# Editing a minibinder against thioredoxin

The target is thioredoxin from Taeniidae.

Target sequence: MSGEPSTTAVRHVDAEGLKRVLGDNRLVVINFCAPWCGPCRLLAPKVEQLAKQHQDIIFVKVDIDECEEVSAQYNVSALPTLIAVRNGHIVGRVVGASEADLQQMVNANRDQC

Starting binder sequence: SLKEFILKIWAEYFTEPFWFFYRRYRRLKAKGEDSKEAKRLKKMMKEFLKMNKIYEEILKLLD

Modelled complex:
């Protein structure tokens, strides 16, 4: 995946990479996307912004064309879909390119003490 | 808001049906890509891709 260093805080992972990331005890936000997905492109800058602002959270993206089994595992049927996972449990889900819903999911599930 | 409603419609009414057709097209292509159904699916997918520009224009009108 091409990109500039300052705009690549979101990690592009395959299924094996996702498994390794999910073994971490930090909150993981998974951005399910595809090259043909117009609304995915609209949301991408917000996801990068959040990834830069919340370095205690692991942000990854999964291309559903590369990792079809992963999208089925998480019941993803529309794009973008963002799923928050902590300690092996889904703690949030946003369907569609809503920046407000994404911000709310991150705020609700990050540590703020 | 109407803007966020349109964004959800875009995801559900474009990406979900496009992905459904895309998966079926890929499966047919793997078995034999010259079927009439495969050609129809490819044509429908091409028309669905044009919808991205339409949604972008609609969103501009909501600003």
């Amino acid at each position: 995946m091409s990109g500039e260093p300052s705009t690549t805080a979101v990690r592009h992972v395959d299924a094996e990479g996702l498994k390794r990331v999910l073994g971490d005890n930090r909150l993981v936000v998974i951005n399910f996307c595809a090259p043909w997905c117009g609304p995915c492109r609209l949301l991408a800058p917000k996801v990068e912004q959040l990834a830069k602002q919340h370095q205690d959270i692991i942000f990854v993206k999964v291309d559903i064309d590369e990792c079809e089994e992963v999208s089925a595992q998480y019941n993803v049927s529309a794009l973008p879909t963002l799923i928050a996972v902590r300690n092996g449990h889904i703690v949030g889900r946003v369907v569609g390119a809503s920046e407000a819903d994404l911000q709310q999911m991150v705020n609700a599930n990050r540590d703020q003490c | 808001s109407l803007k966020e409603f349109i964004l959800k419609i875009w995801a559900e009414y474009f990406t979900e049906p496009f992905w459904f057709f895309y998966r079926r097209y890929r499966r047919l292509k793997a078995k034999g890509e010259d079927s009439k159904e495969a050609k129809r699916l490819k044509k429908m997918m091409k028309e669905f891709l044009k919808m991205n520009k339409i949604y972008e224009e609609i969103l501009k009108l909501l600003d």

All structures and binding effects described here are computed, not measured.

## Trial 1: asparagine 52 to threonine

The binder's Asn52, on its second helix, grazes the target's Trp36, Gly38, Pro39 and Arg41. Does threonine leave predicted binding unchanged?

Result: No, predicted binding goes down, and the variant has no reliable placement on the target. Threonine branches close to the backbone, which may suit this helical position poorly.

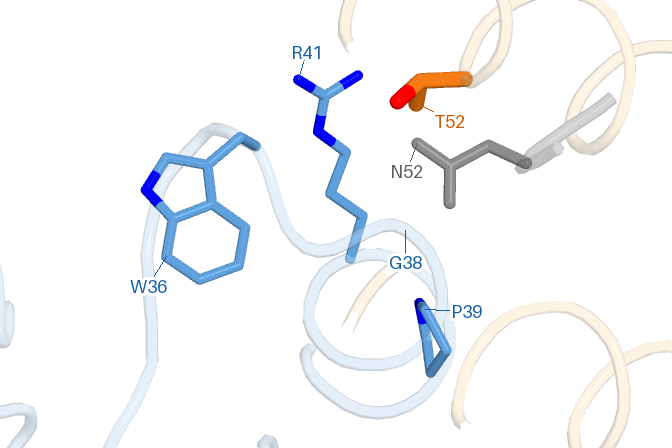
Asparagine 52 to threonine near the target's Trp36, Gly38, Pro39 and Arg41, with the old side chain gray, the new one orange and target residues blue. These views use one predicted model apiece and draw its polar contacts as dashes; a bond that most other predictions lack is treated as absent in the text.

## Trial 2: glutamate 56 to aspartate

The binder's Glu56, also on the second helix, has no steady target contact. How does aspartate change predicted affinity?

Result: It probably lowers it, and the docking becomes uncertain. The contacts do not explain this, though aspartate has less reach and favors helices less.

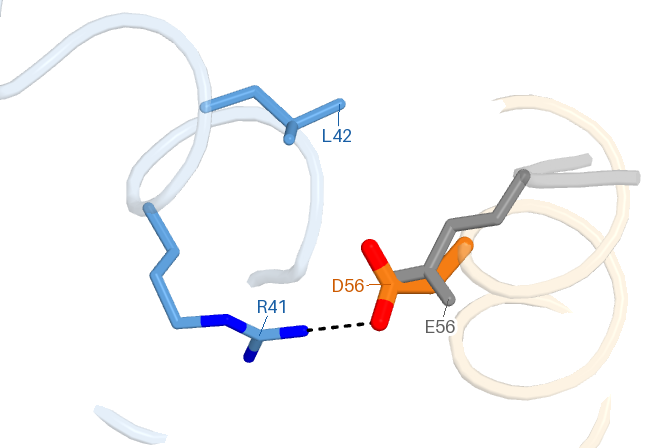
Glutamate 56 to aspartate near the target's Arg41 and Leu42.

## Trial 3: phenylalanine 18 to glutamine, tryptophan 19 to valine

On the binder's first helix, Phe18 rests against the target's Trp36, while Trp19 spans the target's Trp36, Ile64, Ser71, Val76, Ser77 and Leu79. What do these edits do to the modelled strength of the complex?

Result: Nothing notable is predicted, and the working design stays. Gln18 still meets Trp36, but Val19 misses Ser71 and Val76. The binder's Ala11 gains the target's Pro39 and Gly96, and its Tyr22 picks up Trp36 as its Phe14 lets go. Gains and losses may cancel.

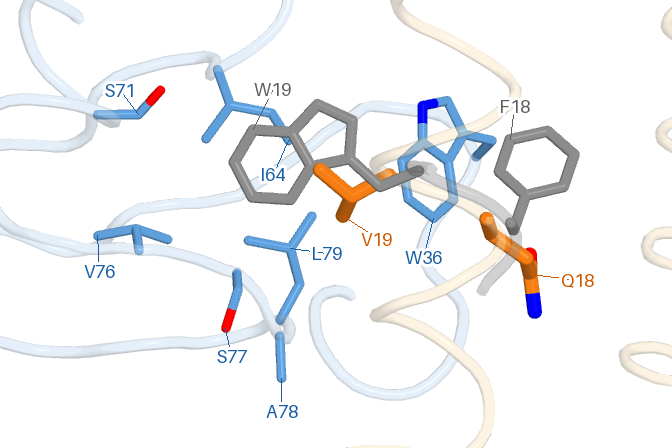
Phenylalanine 18 to glutamine and tryptophan 19 to valine, with target residues including Trp36, Ile64 and Leu79.

## Trial 4: alanine 11 to methionine, asparagine 52 to valine

The binder's Ala11 lightly touches the target's Pro39, Ala78, Leu79 and Gly96, and its Asn52 skims the target's Trp36, Gly38, Pro39 and Arg41. Is this variant predicted to bind more poorly than the working design?

Result: Yes, predicted binding is weaker, with no settled pose. Methionine may crowd a tight space, and valine shares threonine's branching, but their effects cannot be separated.

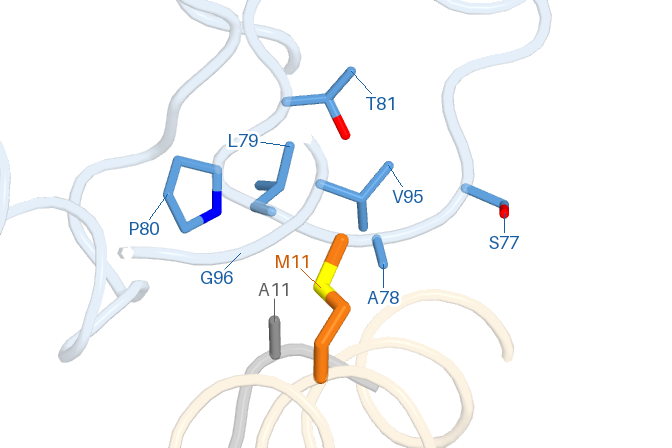
Alanine 11 to methionine, laid onto the earlier design's pose, near target residues including Ala78, Leu79 and Gly96.

## Trial 5: tryptophan 10 to tyrosine

The binder's Trp10 lies against the target's Gly38 and Pro39. Does tyrosine leave predicted binding unchanged?

Result: No, computed binding falls, and the binder's position is uncertain. Glycine and proline offer a compact surface that tryptophan's broad ring probably covers better.

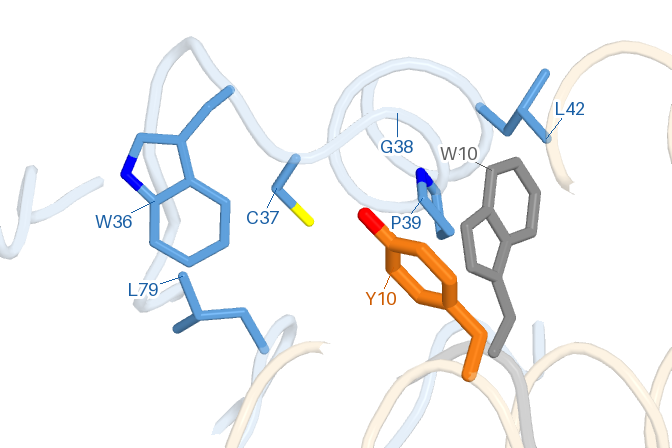
Tryptophan 10 to tyrosine near target residues including Gly38, Pro39 and Leu42.

## Trial 6: lysine 46 to glutamate

The binder's Lys46, on the second helix, makes no lasting target contact. How does reversing its charge change predicted affinity?

Result: It probably leaves it unchanged, and the edit is not kept. Glu46 also stays clear of the target, which likely makes its charge unimportant. The binder's Tyr22 gains contact with the target's Trp36, without evident benefit.

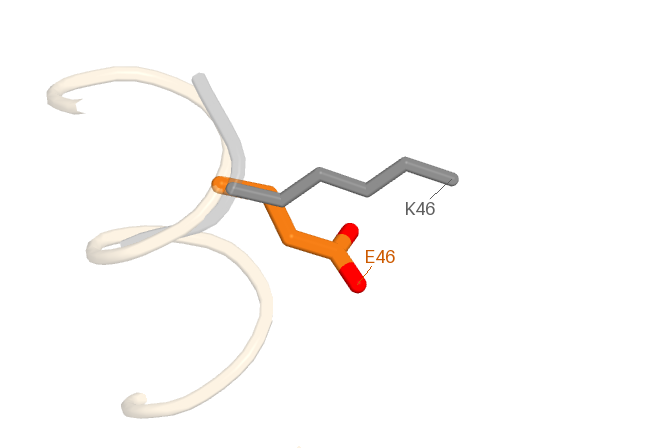
Lysine 46 to glutamate, with no target residue close enough to draw.

## Trial 7: glutamate 16 to aspartate, arginine 26 to proline

The binder's Glu16 leans on the target's Ser77 and Ala78, and its Arg26 brushes the target's Glu68. What do these edits do to the modelled strength of the complex?

Result: They are predicted to weaken it, leaving no trustworthy pose. Proline may disrupt the helix at position 26 and removes a positive charge near Glu68, though aspartate could also contribute.

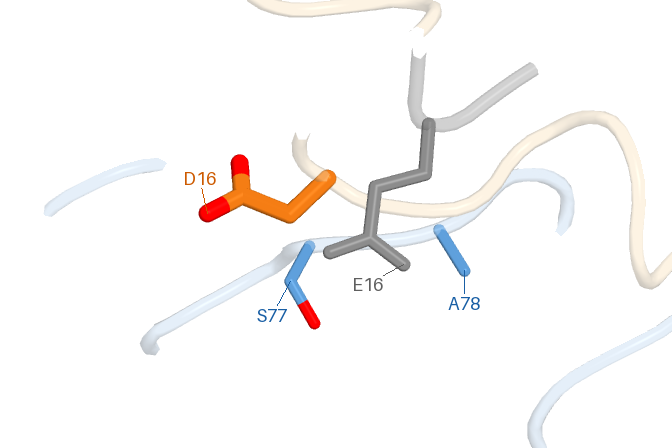
Glutamate 16 to aspartate beside the target's Ser77 and Ala78.

## Trial 8: phenylalanine 18 to glutamine

The binder's Phe18 sits against the target's Trp36. With glutamine as the only edit, is binding predicted to be poorer than in the working design?

Result: Yes, predicted binding is poorer, and the docking is unresolved. Losing contact between aromatic rings may be costly in this particular sequence, although the same edit was tolerated alongside Val19.

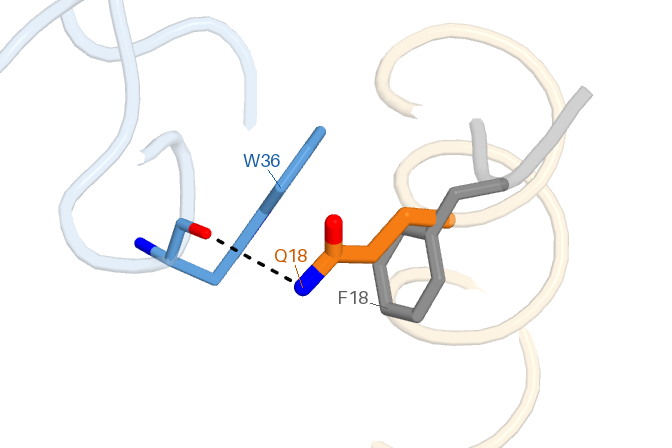
Phenylalanine 18 to glutamine beside the target's Trp36.

## Trial 9: leucine 7 to lysine, tryptophan 19 to glutamine

The binder's Leu7 touches the target's Ala97, and its Trp19 covers the patch around the target's Trp36, Ile64, Val76 and Leu79. Do these edits leave predicted binding unchanged?

Result: No, predicted binding drops, and no convincing arrangement emerges. Both edits put polar groups against largely nonpolar surfaces, so either could be responsible.

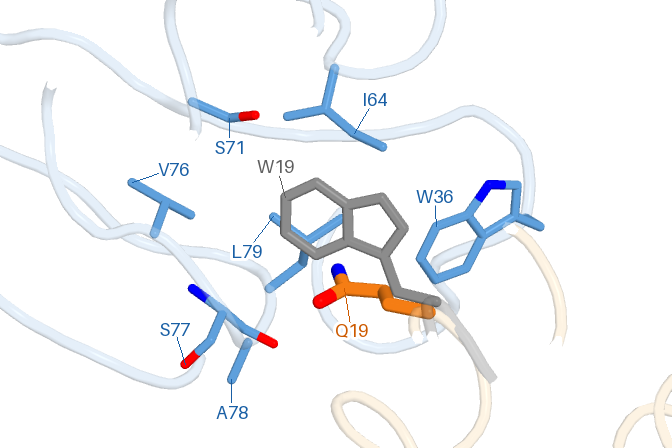
Tryptophan 19 to glutamine, laid onto the earlier design's pose, with target residues including Trp36, Ile64 and Leu79.

## Trial 10: leucine 49 to arginine

The binder's Leu49, on the second helix, only just reaches the target's Trp36. How does arginine change predicted affinity?

Result: It probably lowers it, and the binder cannot be placed reliably. A positive charge may be unwelcome so near the target's Arg41.

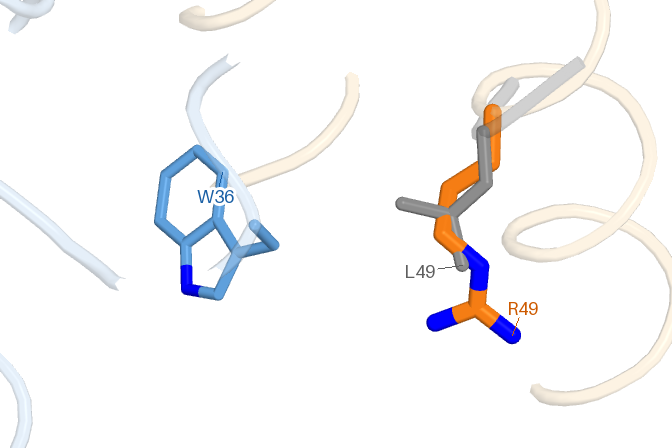
Leucine 49 to arginine, laid onto the earlier design's pose, beside the target's Trp36.

## Trial 11: glutamate 4 to arginine, tryptophan 10 to asparagine

The binder's Glu4 hydrogen-bonds to the target's Ser98, and its Trp10 covers the target's Gly38 and Pro39. What do these edits do to the modelled strength of the complex?

Result: They weaken it in the prediction, and the pose is doubtful. Arginine cannot accept a hydrogen bond as glutamate does, and asparagine offers little packing surface. This trial cannot tell which matters.

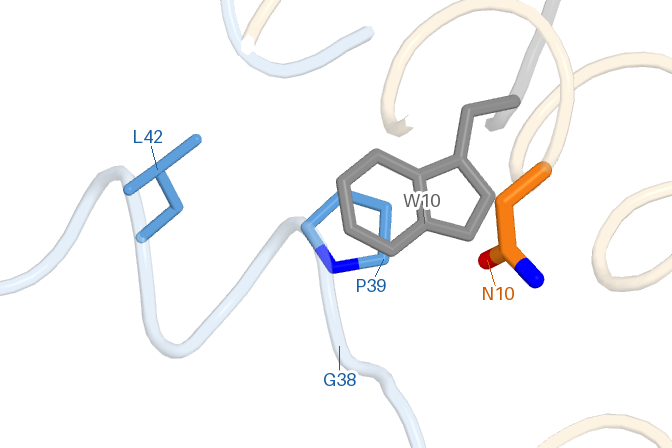
Tryptophan 10 to asparagine near the target's Gly38, Pro39 and Leu42.

## Trial 12: glutamate 16 to serine, phenylalanine 18 to glutamine

The binder's Glu16 meets the target's Ser77 and Ala78, and its Phe18 meets the target's Trp36. Is this variant expected to bind more poorly than the working design?

Result: Yes, weaker binding is predicted, without a clear docking position. Gln18 alone also lowered the prediction, so serine evidently fails to rescue it.

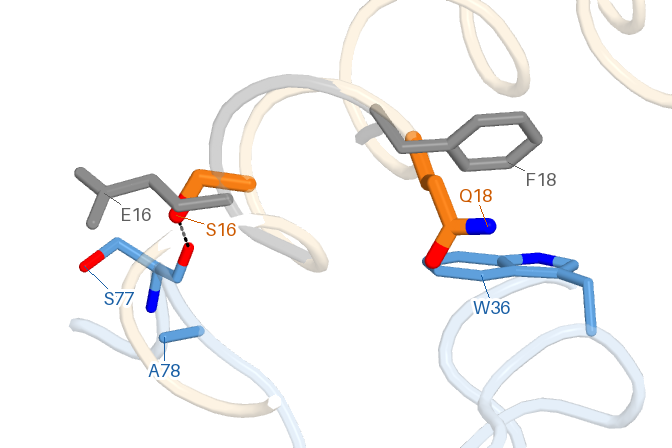
Glutamate 16 to serine and phenylalanine 18 to glutamine near the target's Trp36, Ser77 and Ala78.

## Trial 13: tryptophan 10 to asparagine

The binder's Trp10 presses on the target's Gly38 and Pro39. Does asparagine alone leave predicted binding unchanged?

Result: No, modelled binding goes down, with no dependable pose. This edit does harm without the one at position 4, supporting the inference that this surface needs a large ring.

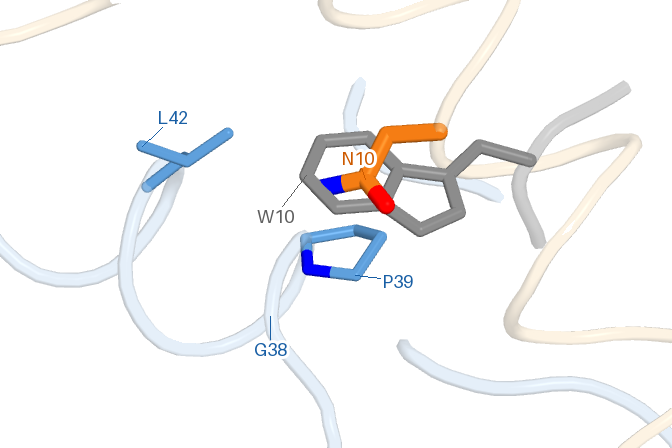
Tryptophan 10 to asparagine with the target's Gly38, Pro39 and Leu42.

## Trial 14: glutamate 16 to proline, tyrosine 22 to histidine

The binder's Glu16 contacts the target's Ser77 and Ala78, and its Tyr22 lies against the target's Asp65. How do these edits change predicted affinity?

Result: They probably raise it by a large margin, and this variant becomes the working design. Pro16 rests on Ala78 alone, while His22 hydrogen-bonds to Asp65 and touches the target's Trp36. The binder's Thr15 loses the target's Pro39. Proline may stiffen the local backbone, and histidine offers both a ring and a partner for an acid, but neither edit can be credited separately.

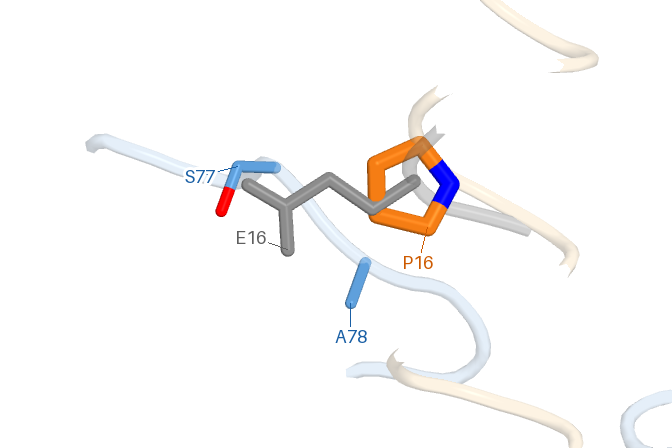
Glutamate 16 to proline beside the target's Ser77 and Ala78.

## Trial 15: proline 16 to asparagine, phenylalanine 18 to valine

The binder's Pro16 sits on the target's Ala78, and its Phe18 on the target's Trp36. What do these edits do to the modelled strength of the complex?

Result: They are expected to weaken it and are not kept. Both new residues keep those contacts, and Asn16 hydrogen-bonds to the backbone of the target's Leu79. However, the binder's Thr15 gives up its own hydrogen bond and packing there, touching the target's Cys37 and Pro39 instead. The binder's Trp19 gains Ala78, and its Leu7 loses the target's Ala97. Dislodging Thr15 may outweigh the gains.

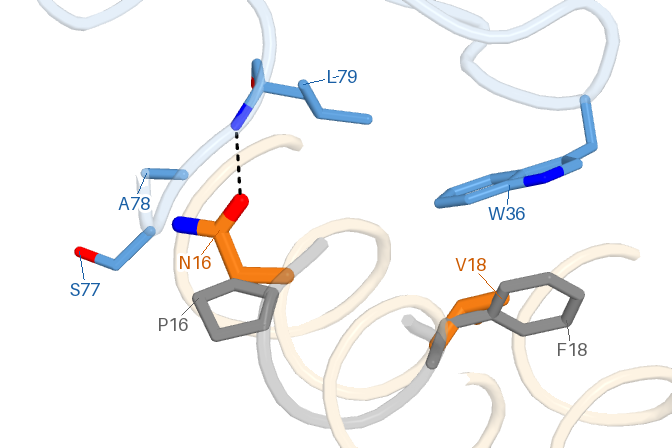
Proline 16 to asparagine and phenylalanine 18 to valine near the target's Trp36, Ser77, Ala78 and Leu79.

## Trial 16: phenylalanine 18 to glutamine

The binder's Phe18 still touches the target's Trp36, now with Pro16 and His22 as neighbors. Is the glutamine variant predicted to bind more poorly than the working design?

Result: No, it is predicted to bind more strongly, and the edit is carried forward. Gln18 stays against Trp36 and hydrogen-bonds to its backbone, which phenylalanine's side chain cannot do. The binder's Ala11 and Thr15 gain the target's Pro39, although Thr15 leaves Trp36 and His22 loses its hydrogen bond to the target's Asp65. Since this edit hurt the starting design, the altered neighbors probably help position glutamine.

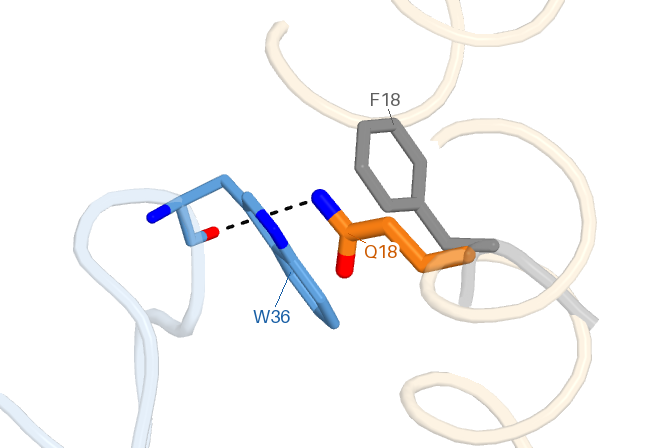
Phenylalanine 18 to glutamine next to the target's Trp36.

## Trial 17: leucine 49 to glutamate

In the working design, the binder's Leu49 has no persistent target contact. Does glutamate leave predicted binding unchanged?

Result: No, predicted binding goes up, and the edit joins the working design. Glu49 forms a salt bridge with the target's Arg41. The binder's Glu4 also gains a hydrogen bond to the target's Ser98, and its Asn52 settles against the target's Gly38. Charge pairing would explain both this gain and the loss with arginine here.

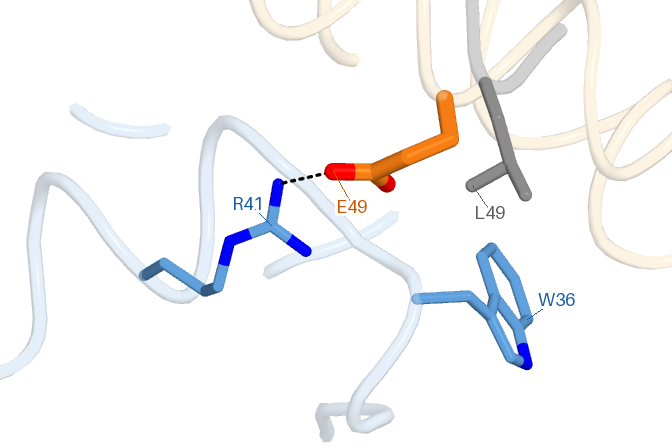
Leucine 49 to glutamate near the target's Trp36 and Arg41.

## Trial 18: tryptophan 10 to tyrosine

The binder's Trp10 still covers the target's Gly38 and Pro39. How does tyrosine change predicted affinity in this working design?

Result: It probably lowers it sharply, and tryptophan stays. Tyr10 keeps Pro39 but misses Gly38. The binder's Glu12, Thr15 and Pro16 lose the target's Val95, Pro39 and Ala78, respectively. New contacts from the binder's Leu7 and Thr15 to the target's Pro39 and Trp36 do not compensate, nor does a salt bridge from its Lys8 to the target's Asp101. The smaller ring likely lets the helix shift.

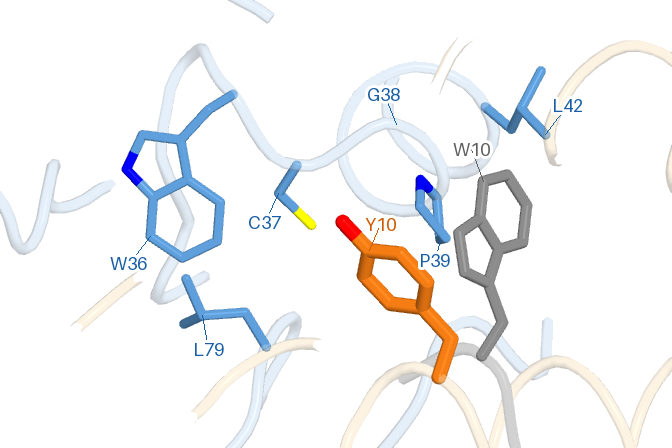
Tryptophan 10 to tyrosine near target residues including Trp36, Gly38 and Pro39.

## The final design

The best design comes from trial 17 and carries Pro16, Gln18, His22 and Glu49. It is predicted to bind far better than the start, with a confidently modelled interface.

Final binder sequence: SLKEFILKIWAEYFTPPQWFFHRRYRRLKAKGEDSKEAKRLKKMMKEFEKMNKIYEEILKLLD

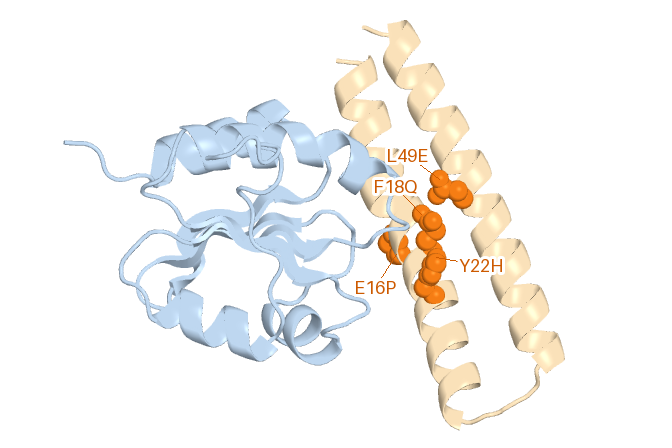
The whole final complex, with the target pale blue, the binder pale orange and side chains that differ from the start as orange spheres.

## What this target wants from a binder

The predictions favor a first helix that covers the target's Trp36, Gly38, Pro39 and Leu79. Binder position 10 prefers tryptophan over Gly38 and Pro39, while Thr15 hydrogen-bonds to the Leu79 backbone. The binder's Trp19 fills the patch around the target's Ile64 and Val76, though valine was tolerated there alongside Gln18. Proline at 16 and histidine at 22 are favored as a pair, and with them glutamine at 18, which reaches the Trp36 backbone.

Around this core, the predictions favor complementary charges. The binder's Glu49 and Glu56 pair with the target's Arg41, its Arg26 with the target's Asp65 and Glu68, and its Arg27 with Glu68. The binder's Asn52 and Glu4 hydrogen-bond to the target's Trp36 backbone and Ser98, respectively.

The predictions disfavor smaller side chains at binder position 10, arginine at 49, threonine at 52 and aspartate at 56. Bulk at 11, polar replacements at 7 and 19, and proline at 26 are also suspect, but each was tried only alongside another edit.